Interviewer: The target is the Pcc1-like subunit of the archaeal KEOPS complex.

Its sequence is: MLTPKKSEPVSLVLRVKHAKAEALAAAMITEANVTRDGEIVTISENSETFVDMRARWNSVLRGISAADEALNSIQQ

The starting nanobody, numbered sequentially along the chain, is: EVQLVESGGGVVQPGGSLRLSCAASGFTFSILASYWYRQAAGIERELIASIIDGESPRYVDSVKGRFTISRDNSENTMYLQMNSLRAEDTGLYYCASFILRRSGRVFIADLYWGQGTLVTVSS

In silico complex, binder last:
């Protein structure tokens, strides 16, 4: 039986400065709440527990990696 | 505050090997994900390898099978082993990491960058 720490909602905010920020933000729009200011892309998630947050940010991080890889491919 | 420092770049002949290091200093926070980028002259910086905490590394096709990324969390150091180097691998290599910080009930992760280490593959 798991007895997880009683938790309050937590937020994760990822900030990344990227030369192709507009394209990165567009690629990530389906993964999370995404905003862009110039070259800075901000991606945010909310979760009810820390355990759920861990899974969500790994998913977001995979999305960022995939989007960046795809952007590199386009430049060929 | 937080610094990432690359090392291990140099001049090598085609077919040779280099091992790059990326050491994080000045922090006690968790590293969520780490990346290697490279930038050749006249080309925008490109992602070549990534490792998300708890997951297997990923590579772009051009380096897959030749490059290996790894992390030593006890020393907050990431490595890139580069084998079978080619002239087109020449460039400035950067490491980057999402480093987690906490502000109250908000976890904030910024992407930090090193200043780069030069790799030249030339005969």
């Amino acid at each position: 039986m798991l007895t997880p720490k009683k938790s309050e909602p937590v937020s994760l905010v990822l900030r990344v400065k990227h030369a192709k920020a507009e394209a990165l933000a567009a690629a990530m729009i389906t993964e999370a709440n995404v905003t862009r200011d110039g070259e800075i892309v901000t991606i945010s998630e909310n979760s009810e527990t820390f355990v759920d947050m861990r899974a969500r940010w790994n998913s977001v991080l995979r999305g960022i990696s995939a989007a960046d890889e795809a952007l590199n491919s386009i430049q060929q | 505050e937080v610094q990432l420092v690359e090392s291990g770049g140099g001049v090598v002949q085609p077919g040779g090997s280099l091992r790059l290091s990326c050491a994080a200093s000045g922090f006690t926070f968790s590293i969520l994900a780490s990346y290697w980028y490279r930038q050749a002259a006249g080309i925008e910086r490109e992602l070549i390898a990534s490792i998300i905490d708890g997951e297997s590394p990923r590579y772009v096709d051009s380096v897959k099978g030749r490059f290996t990324i790894s992390r030593d969390n006890s020393e907050n150091t990431m490595y890139l082993q580069m084998n079978s180097l080619r002239a087109e691998d020449t460039g400035l290599y950067y490491c980057a990491s999402f480093i987690l910080r906490r502000s109250g009930r908000v976890f904030i992760a910024d992407l930090y960058w090193g200043q780069g280490t030069l790799v030249t593959v030339s005969s």

Designer: Every structure and outcome here comes from computational prediction, and none has been measured.

Interviewer: Would the A109R/D110Q mutant outcompete the starting design, our template, for the target?

Designer: No, it is predicted to lose by a wide margin. In the template's CDR3, Ala109 makes backbone hydrogen bonds with Val13 and Arg15 on a target strand, while Asp110 forms a salt bridge with that same arginine. The swaps remove the negative charge and add a bulky positive side chain nearby, which could repel target Arg15. The mutant cannot be placed reliably, so its contacts are unknown, and neither swap can be blamed alone.

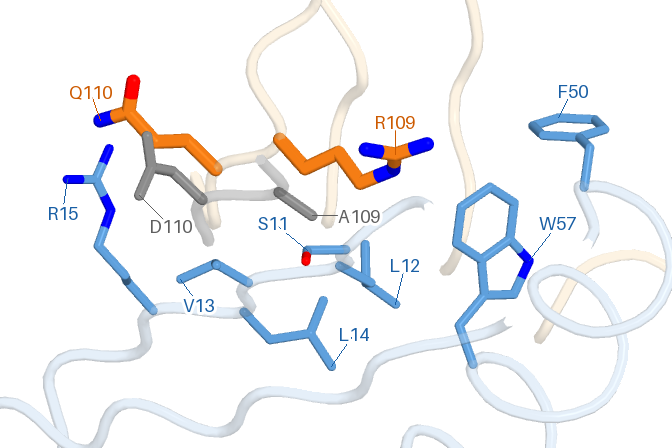
A109R/D110Q laid onto the template's pose near target Leu12, Val13, Leu14 and Arg15, with old side chains gray, new ones orange and target residues blue. Only one of the repeated predictions is pictured each time, with dashes for its possible hydrogen bonds; a bond that most other predictions lack is treated as absent in the text.

Interviewer: Is D53T a gain or a loss for binding, in your view?

Designer: Seemingly neither; the prediction is a wash, so the template stays. Asp53 in CDR2 forms a salt bridge with target Arg54 and a backbone hydrogen bond with target Asn58. Threonine keeps the hydrogen bond and gives up the charge pair, and some contacts elsewhere drop away too. The bridge to Arg54 appears dispensable.

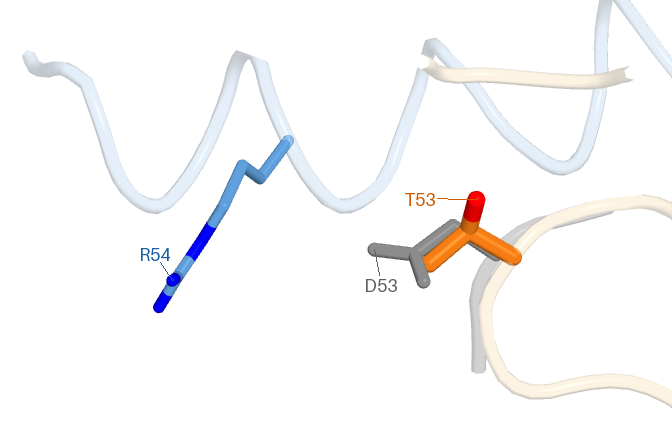
D53T beside target Arg54.

Interviewer: What's R105S/V106L likely to do to binding?

Designer: Likely nothing, as modelled. Binder Arg105 pairs its charge with target Glu8 and its backbone with target Ser11. Serine loses the salt bridge but preserves the backbone bond, and binder Leu106 rests against Ser11 as valine does. This part of CDR3 may depend mainly on backbone pairing, which many residues can provide. Neither swap is kept.

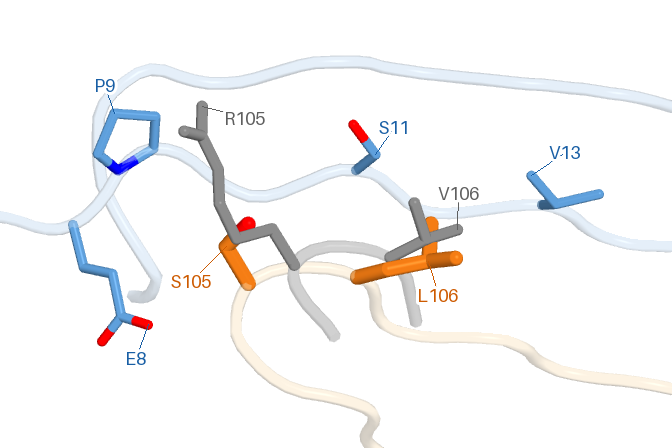
R105S/V106L with target Glu8, Pro9, Ser11 and Val13.

Interviewer: Is the effect of L100M on affinity positive, negative, or null?

Designer: Null, by prediction. Leu100 in CDR3 lies against Trp57 on a target helix, and methionine does likewise. Both offer a medium-sized nonpolar surface to the indole ring, which probably explains the tolerance. A little packing is lost elsewhere, including binder Leu111 against target Val16, at no evident cost. Leucine stays.

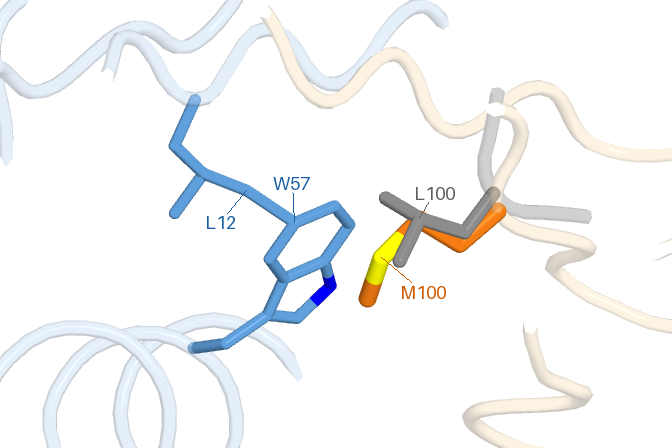
L100M with target Leu12 and Trp57.

Interviewer: Would R105T outcompete the template?

Designer: Plausibly not; they are predicted to be evenly matched. Binder Thr105 touches target Glu8 without the arginine's salt bridge, and the backbone bond to target Ser11 survives. As with serine, the positive charge looks optional here. The template is unchanged.

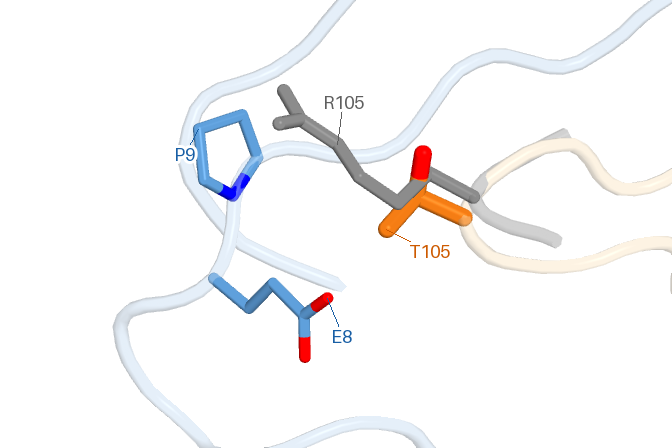
R105T near target Glu8 and Pro9.

Interviewer: Do you see I52K as a gain or a loss?

Designer: Seemingly a loss in predicted binding. Ile52 in CDR2 nestles against Asn58, Leu61 and Arg62 on the target helix. The lysine mutant has no dependable pose, so the reason is an inference: it trades a branched hydrophobic group for a positive charge, a poor neighbour for both a leucine and an arginine. Isoleucine stays.

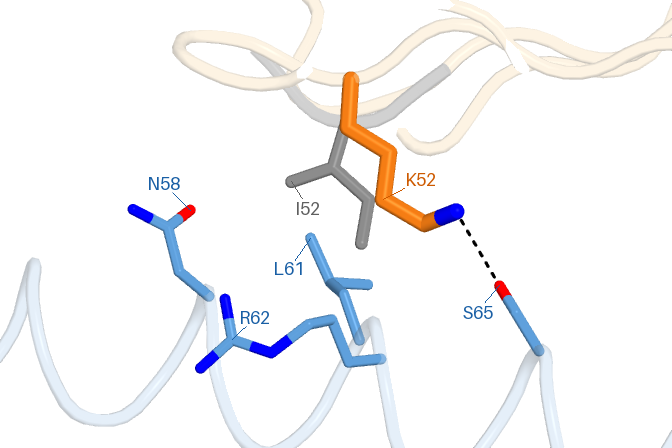
I52K with target Asn58, Leu61, Arg62 and Ser65.

Interviewer: What's Y35L likely to do?

Designer: Likely nothing to computed binding. Tyr35 in CDR1 only grazes target Leu61 and Ser65, and leucine makes no consistent contact. Binder Ser50 picks up a hydrogen bond to target Ser65, while binder Ala33 loses touch with target Leu61. The tyrosine seems to contribute little in this template, but the swap is not adopted.

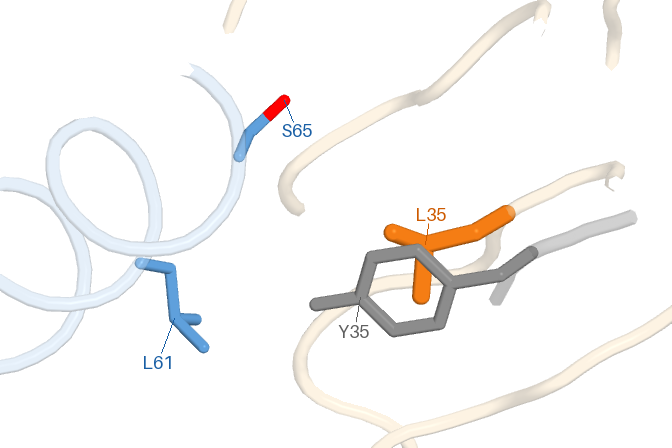
Y35L near target Leu61 and Ser65.

Interviewer: Is the effect of A33F/D110Y positive, negative, or null?

Designer: Negative for predicted affinity, so both are dropped. The binder's small Ala33 sits against target Leu61, where a phenyl ring may not fit, and tyrosine cannot reproduce the salt bridge from binder Asp110 to target Arg15. Either could be responsible, and the mutant's placement is too uncertain to show new contacts.

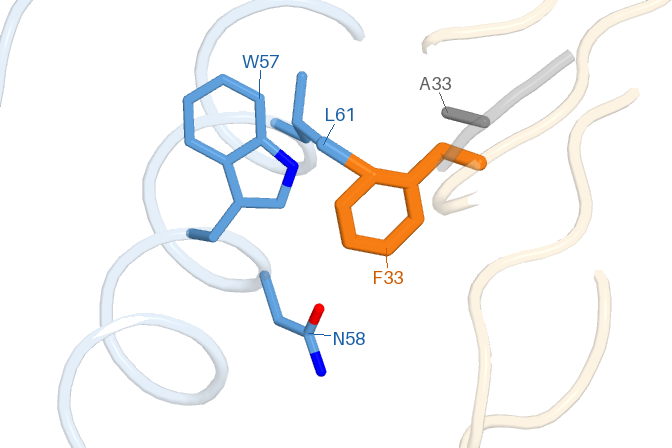
A33F with target Trp57, Asn58 and Leu61.

Interviewer: Would R101E/A109V outcompete the template?

Designer: Yes, plausibly it would; it is predicted to bind better and becomes the template. Binder Val109 keeps alanine's backbone bonds to target Val13 and Arg15 and adds packing against target Leu12 and Leu14. Valine's branched shape suits a strand, and its methyl groups suit those leucines. Binder position 101 has no lasting contact as arginine or glutamate, though the charge reversal could act indirectly, so the credit belongs to the pair. Other contacts shift too, with binder Leu32 reaching target Leu61 and binder Tyr35 hydrogen bonding to target Ser65.

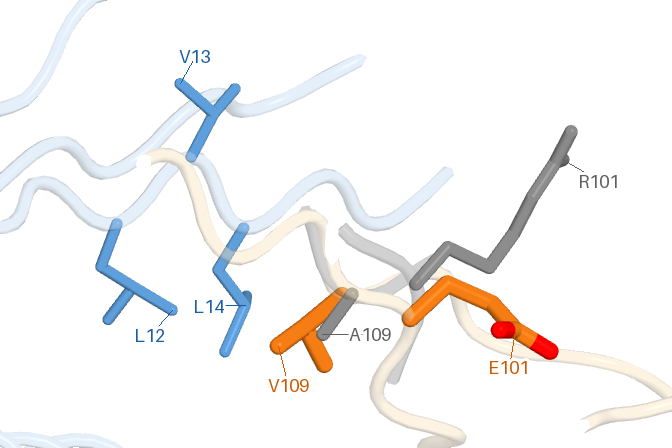
R101E/A109V with target Leu12, Val13 and Leu14.

Interviewer: Against that new template, is F107Y/L111P a gain or a loss?

Designer: Seemingly a large loss, as predicted. Binder Phe107 fits among target Val10, Leu12, Phe50 and Trp57. Tyrosine retains the backbone bonds to target Ser11 and Val13, but leaves Leu12 and Trp57 and meets target Met53, perhaps because its hydroxyl is awkward in so nonpolar a site. Binder Pro111 gives up leucine's contact with target Val16 and merely brushes Arg15. Proline also lacks the backbone NH used in strand pairing. Either swap could do the damage, and neither is kept.

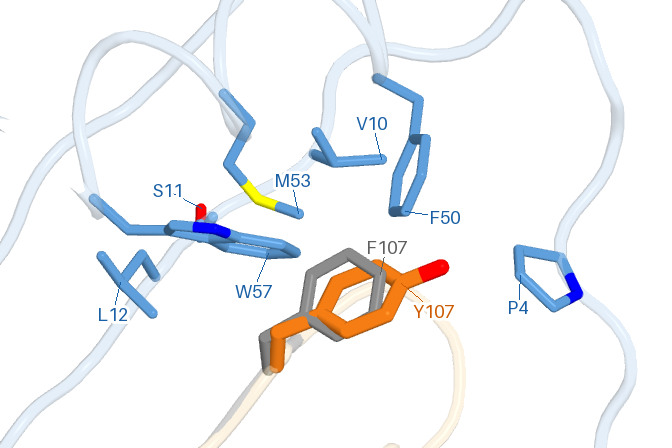
F107Y among target Val10, Leu12, Phe50, Met53 and Trp57.

Interviewer: What's L32F likely to do to binding?

Designer: Likely diminish it sharply, according to the prediction. Leu32 in CDR1 lies against target Trp57 and Leu61, whereas the mutant settles into no trustworthy arrangement. Phenylalanine is also hydrophobic, so I suspect that its larger, rigid ring is a poor fit against the helix. Leucine stays.

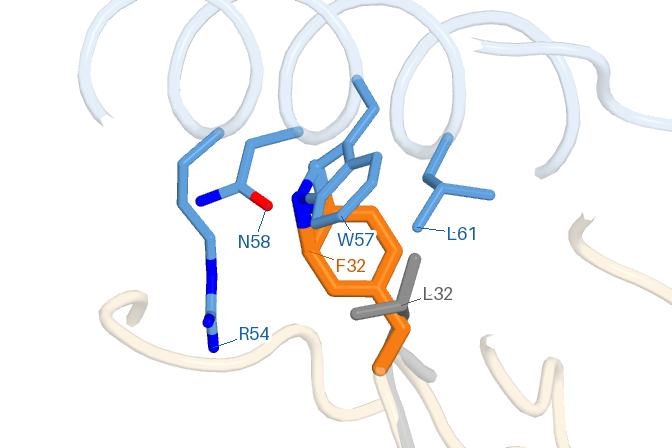
L32F with target Arg54, Trp57, Asn58 and Leu61.

Interviewer: Is I108E positive, negative, or null for affinity?

Designer: Null, as computed. Binder Ile108 only skims target Val13 and Arg15, and glutamate forms a salt bridge with Arg15. That arginine already has binder Asp110 as a partner, and another charge pair may scarcely repay the cost of shedding water. The swap is not carried forward.

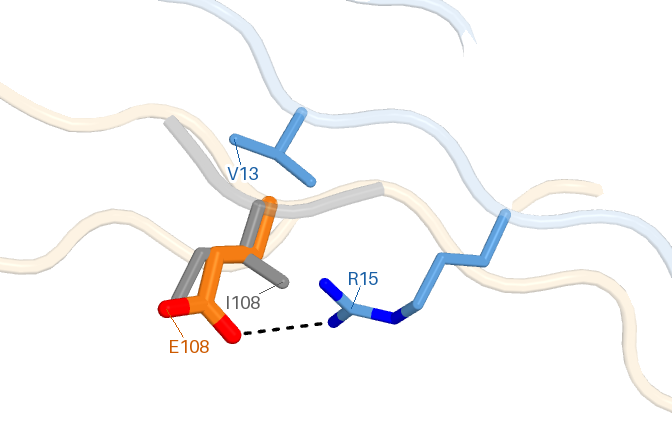
I108E beside target Val13 and Arg15.

Interviewer: Would I52T/L111W outcompete the template?

Designer: No, it is expected to lose heavily. In the template, Ile52 covers target Leu61 and Arg62, and Leu111 meets target Val16. Threonine offers less nonpolar surface at the first site, and tryptophan may crowd the second. With no reliable structure for the mutant, these remain guesses that I cannot separate. The template stands.

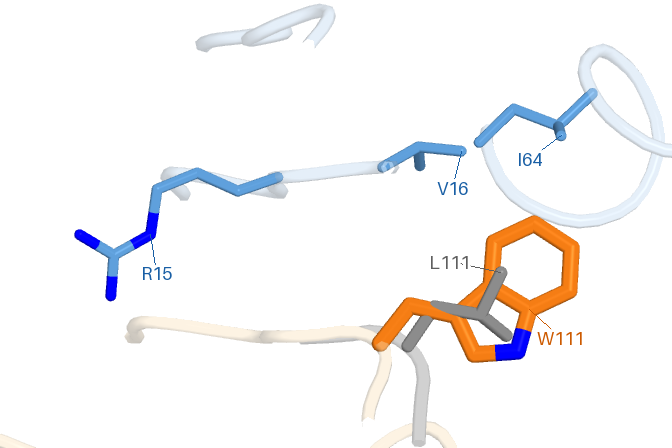
L111W with target Arg15, Val16 and Ile64.

Interviewer: Is V106H a gain or a loss, in your view?

Designer: Seemingly a gain in predicted binding, and it joins the template. Binder Val106 now makes only glancing contact with target Ser11 and Val13, while histidine hydrogen bonds to Ser11. A polar ring plausibly suits that serine better than valine does, or leucine in the earlier paired swap. Binder Arg105 also gains a hydrogen bond to the backbone of target Glu8, and the framework adds contacts with target Asn72 and Gln75, although binder Asp53 loses its bond to target Asn58. The benefit may therefore extend beyond the histidine's own contact.

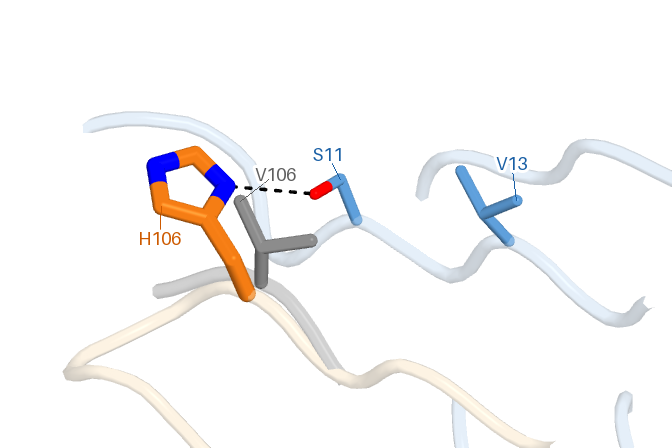
V106H beside target Ser11 and Val13.

Interviewer: What's R58H/D110L likely to do to binding?

Designer: Likely diminish it greatly, as modelled. Binder Arg58 has a salt bridge with target Glu69, which histidine replaces with a hydrogen bond. Binder Asp110 has one with target Arg15, and leucine there makes no persistent contact. Losing both charge pairs probably outweighs the packing gained elsewhere, though their shares are unclear. Both swaps are dropped.

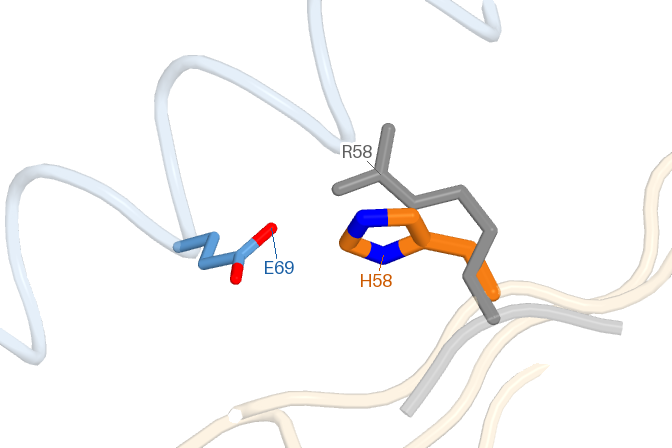
R58H beside target Glu69.

Interviewer: Is the effect of D110T alone positive, negative, or null?

Designer: Strongly negative for predicted affinity. Threonine is polar and close to aspartate in size, but has no charge to offer target Arg15, and the mutant finds no convincing pose. This swap isolates binder Asp110 and suggests that its salt bridge matters. It also fits the losses whenever glutamine, tyrosine or leucine takes that position in a paired swap. Aspartate stays.

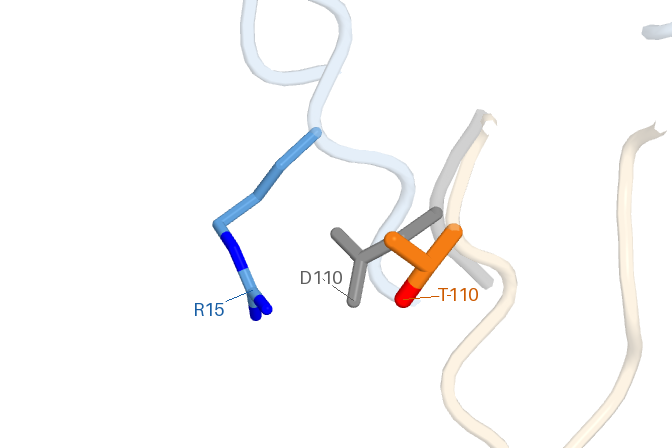
D110T beside target Arg15.

Interviewer: Would S30G/V109A outcompete the template?

Designer: Plausibly not; they look evenly matched in the prediction. Binder position 30 has no regular target contact as serine or glycine. Binder Ala109 loses valine's contact with target Leu12 but keeps Leu14 and the backbone bonds, while binder Asp53 regains its links to target Arg54 and Asn58. Valine thus seems inessential in this setting, a reason for caution in crediting it with the R101E/A109V gain. The template keeps Ser30 and Val109.

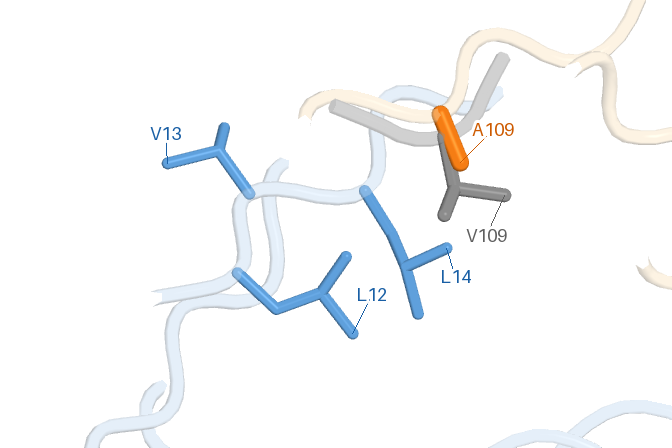
V109A with target Leu12, Val13 and Leu14.

Interviewer: Is E55S/G104Y a gain or a loss?

Designer: Seemingly a large loss in computed binding. Glu55 in CDR2 lies along target Arg62 and forms a salt bridge with it, while serine manages only a hydrogen bond. Binder Gly104 lightly touches target Phe50, and tyrosine finds no stable partner. Replacing a flexible glycine may reshape CDR3, since binder Arg102 loses target Phe50 and binder Arg105 loses target Val10. Either swap could be the cause, and neither is kept.

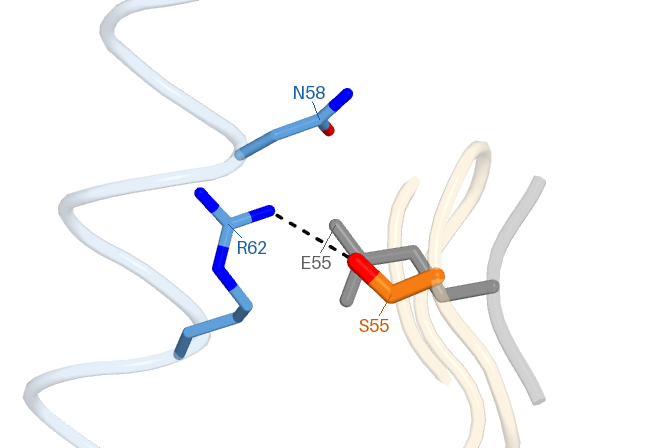
E55S with target Asn58 and Arg62.

Interviewer: Which design comes out best overall?

Designer: The one carrying R101E/V106H/A109V. It is predicted to bind far better than the start, with moderate confidence in the modelled interface.

Its sequence is: EVQLVESGGGVVQPGGSLRLSCAASGFTFSILASYWYRQAAGIERELIASIIDGESPRYVDSVKGRFTISRDNSENTMYLQMNSLRAEDTGLYYCASFILERSGRHFIVDLYWGQGTLVTVSS

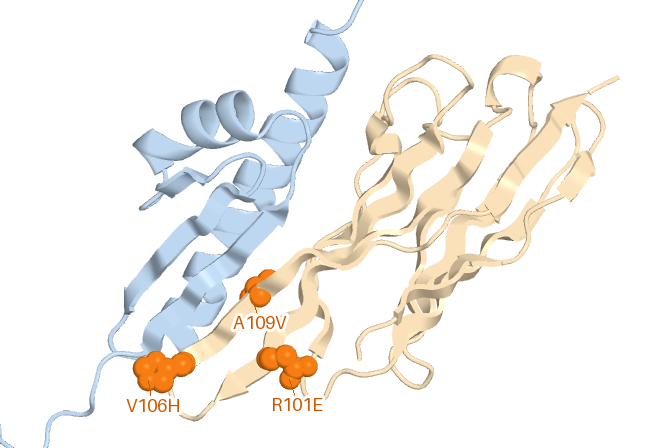
The whole final complex, with the target pale blue, the binder pale orange and the R101E/V106H/A109V side chains as orange spheres.

Interviewer: What does this target want from a binder?

Designer: The predictions favor a CDR3 whose backbone pairs with the target strand from Ser11 to Arg15. Along it, they favor binder His106 for a hydrogen bond to Ser11, Phe107 in the hydrophobic site by target Phe50 and Trp57, a small nonpolar residue at 109, and Leu111 against target Val16. The best-supported charge is binder Asp110, facing target Arg15.

On the target's helical face, they favor aliphatic binder residues around Trp57 and Leu61: Leu32, Ala33, Ile52, and leucine or methionine at 100. Binder Phe98 also packs there, though no swap tests it. Binder Glu55 and Arg58 complement target Arg62 and Glu69, but their importance, like that of binder Ala33, Phe107 and Leu111, rests on paired swaps.

The predictions disfavor removing the binder's acid at 110, putting lysine at 52 or putting phenylalanine at 32. Less certainly, they warn against proline or tryptophan at 111 and bulk at 33 or 104. Salt bridges from binder positions 53, 105 and 108 appear optional.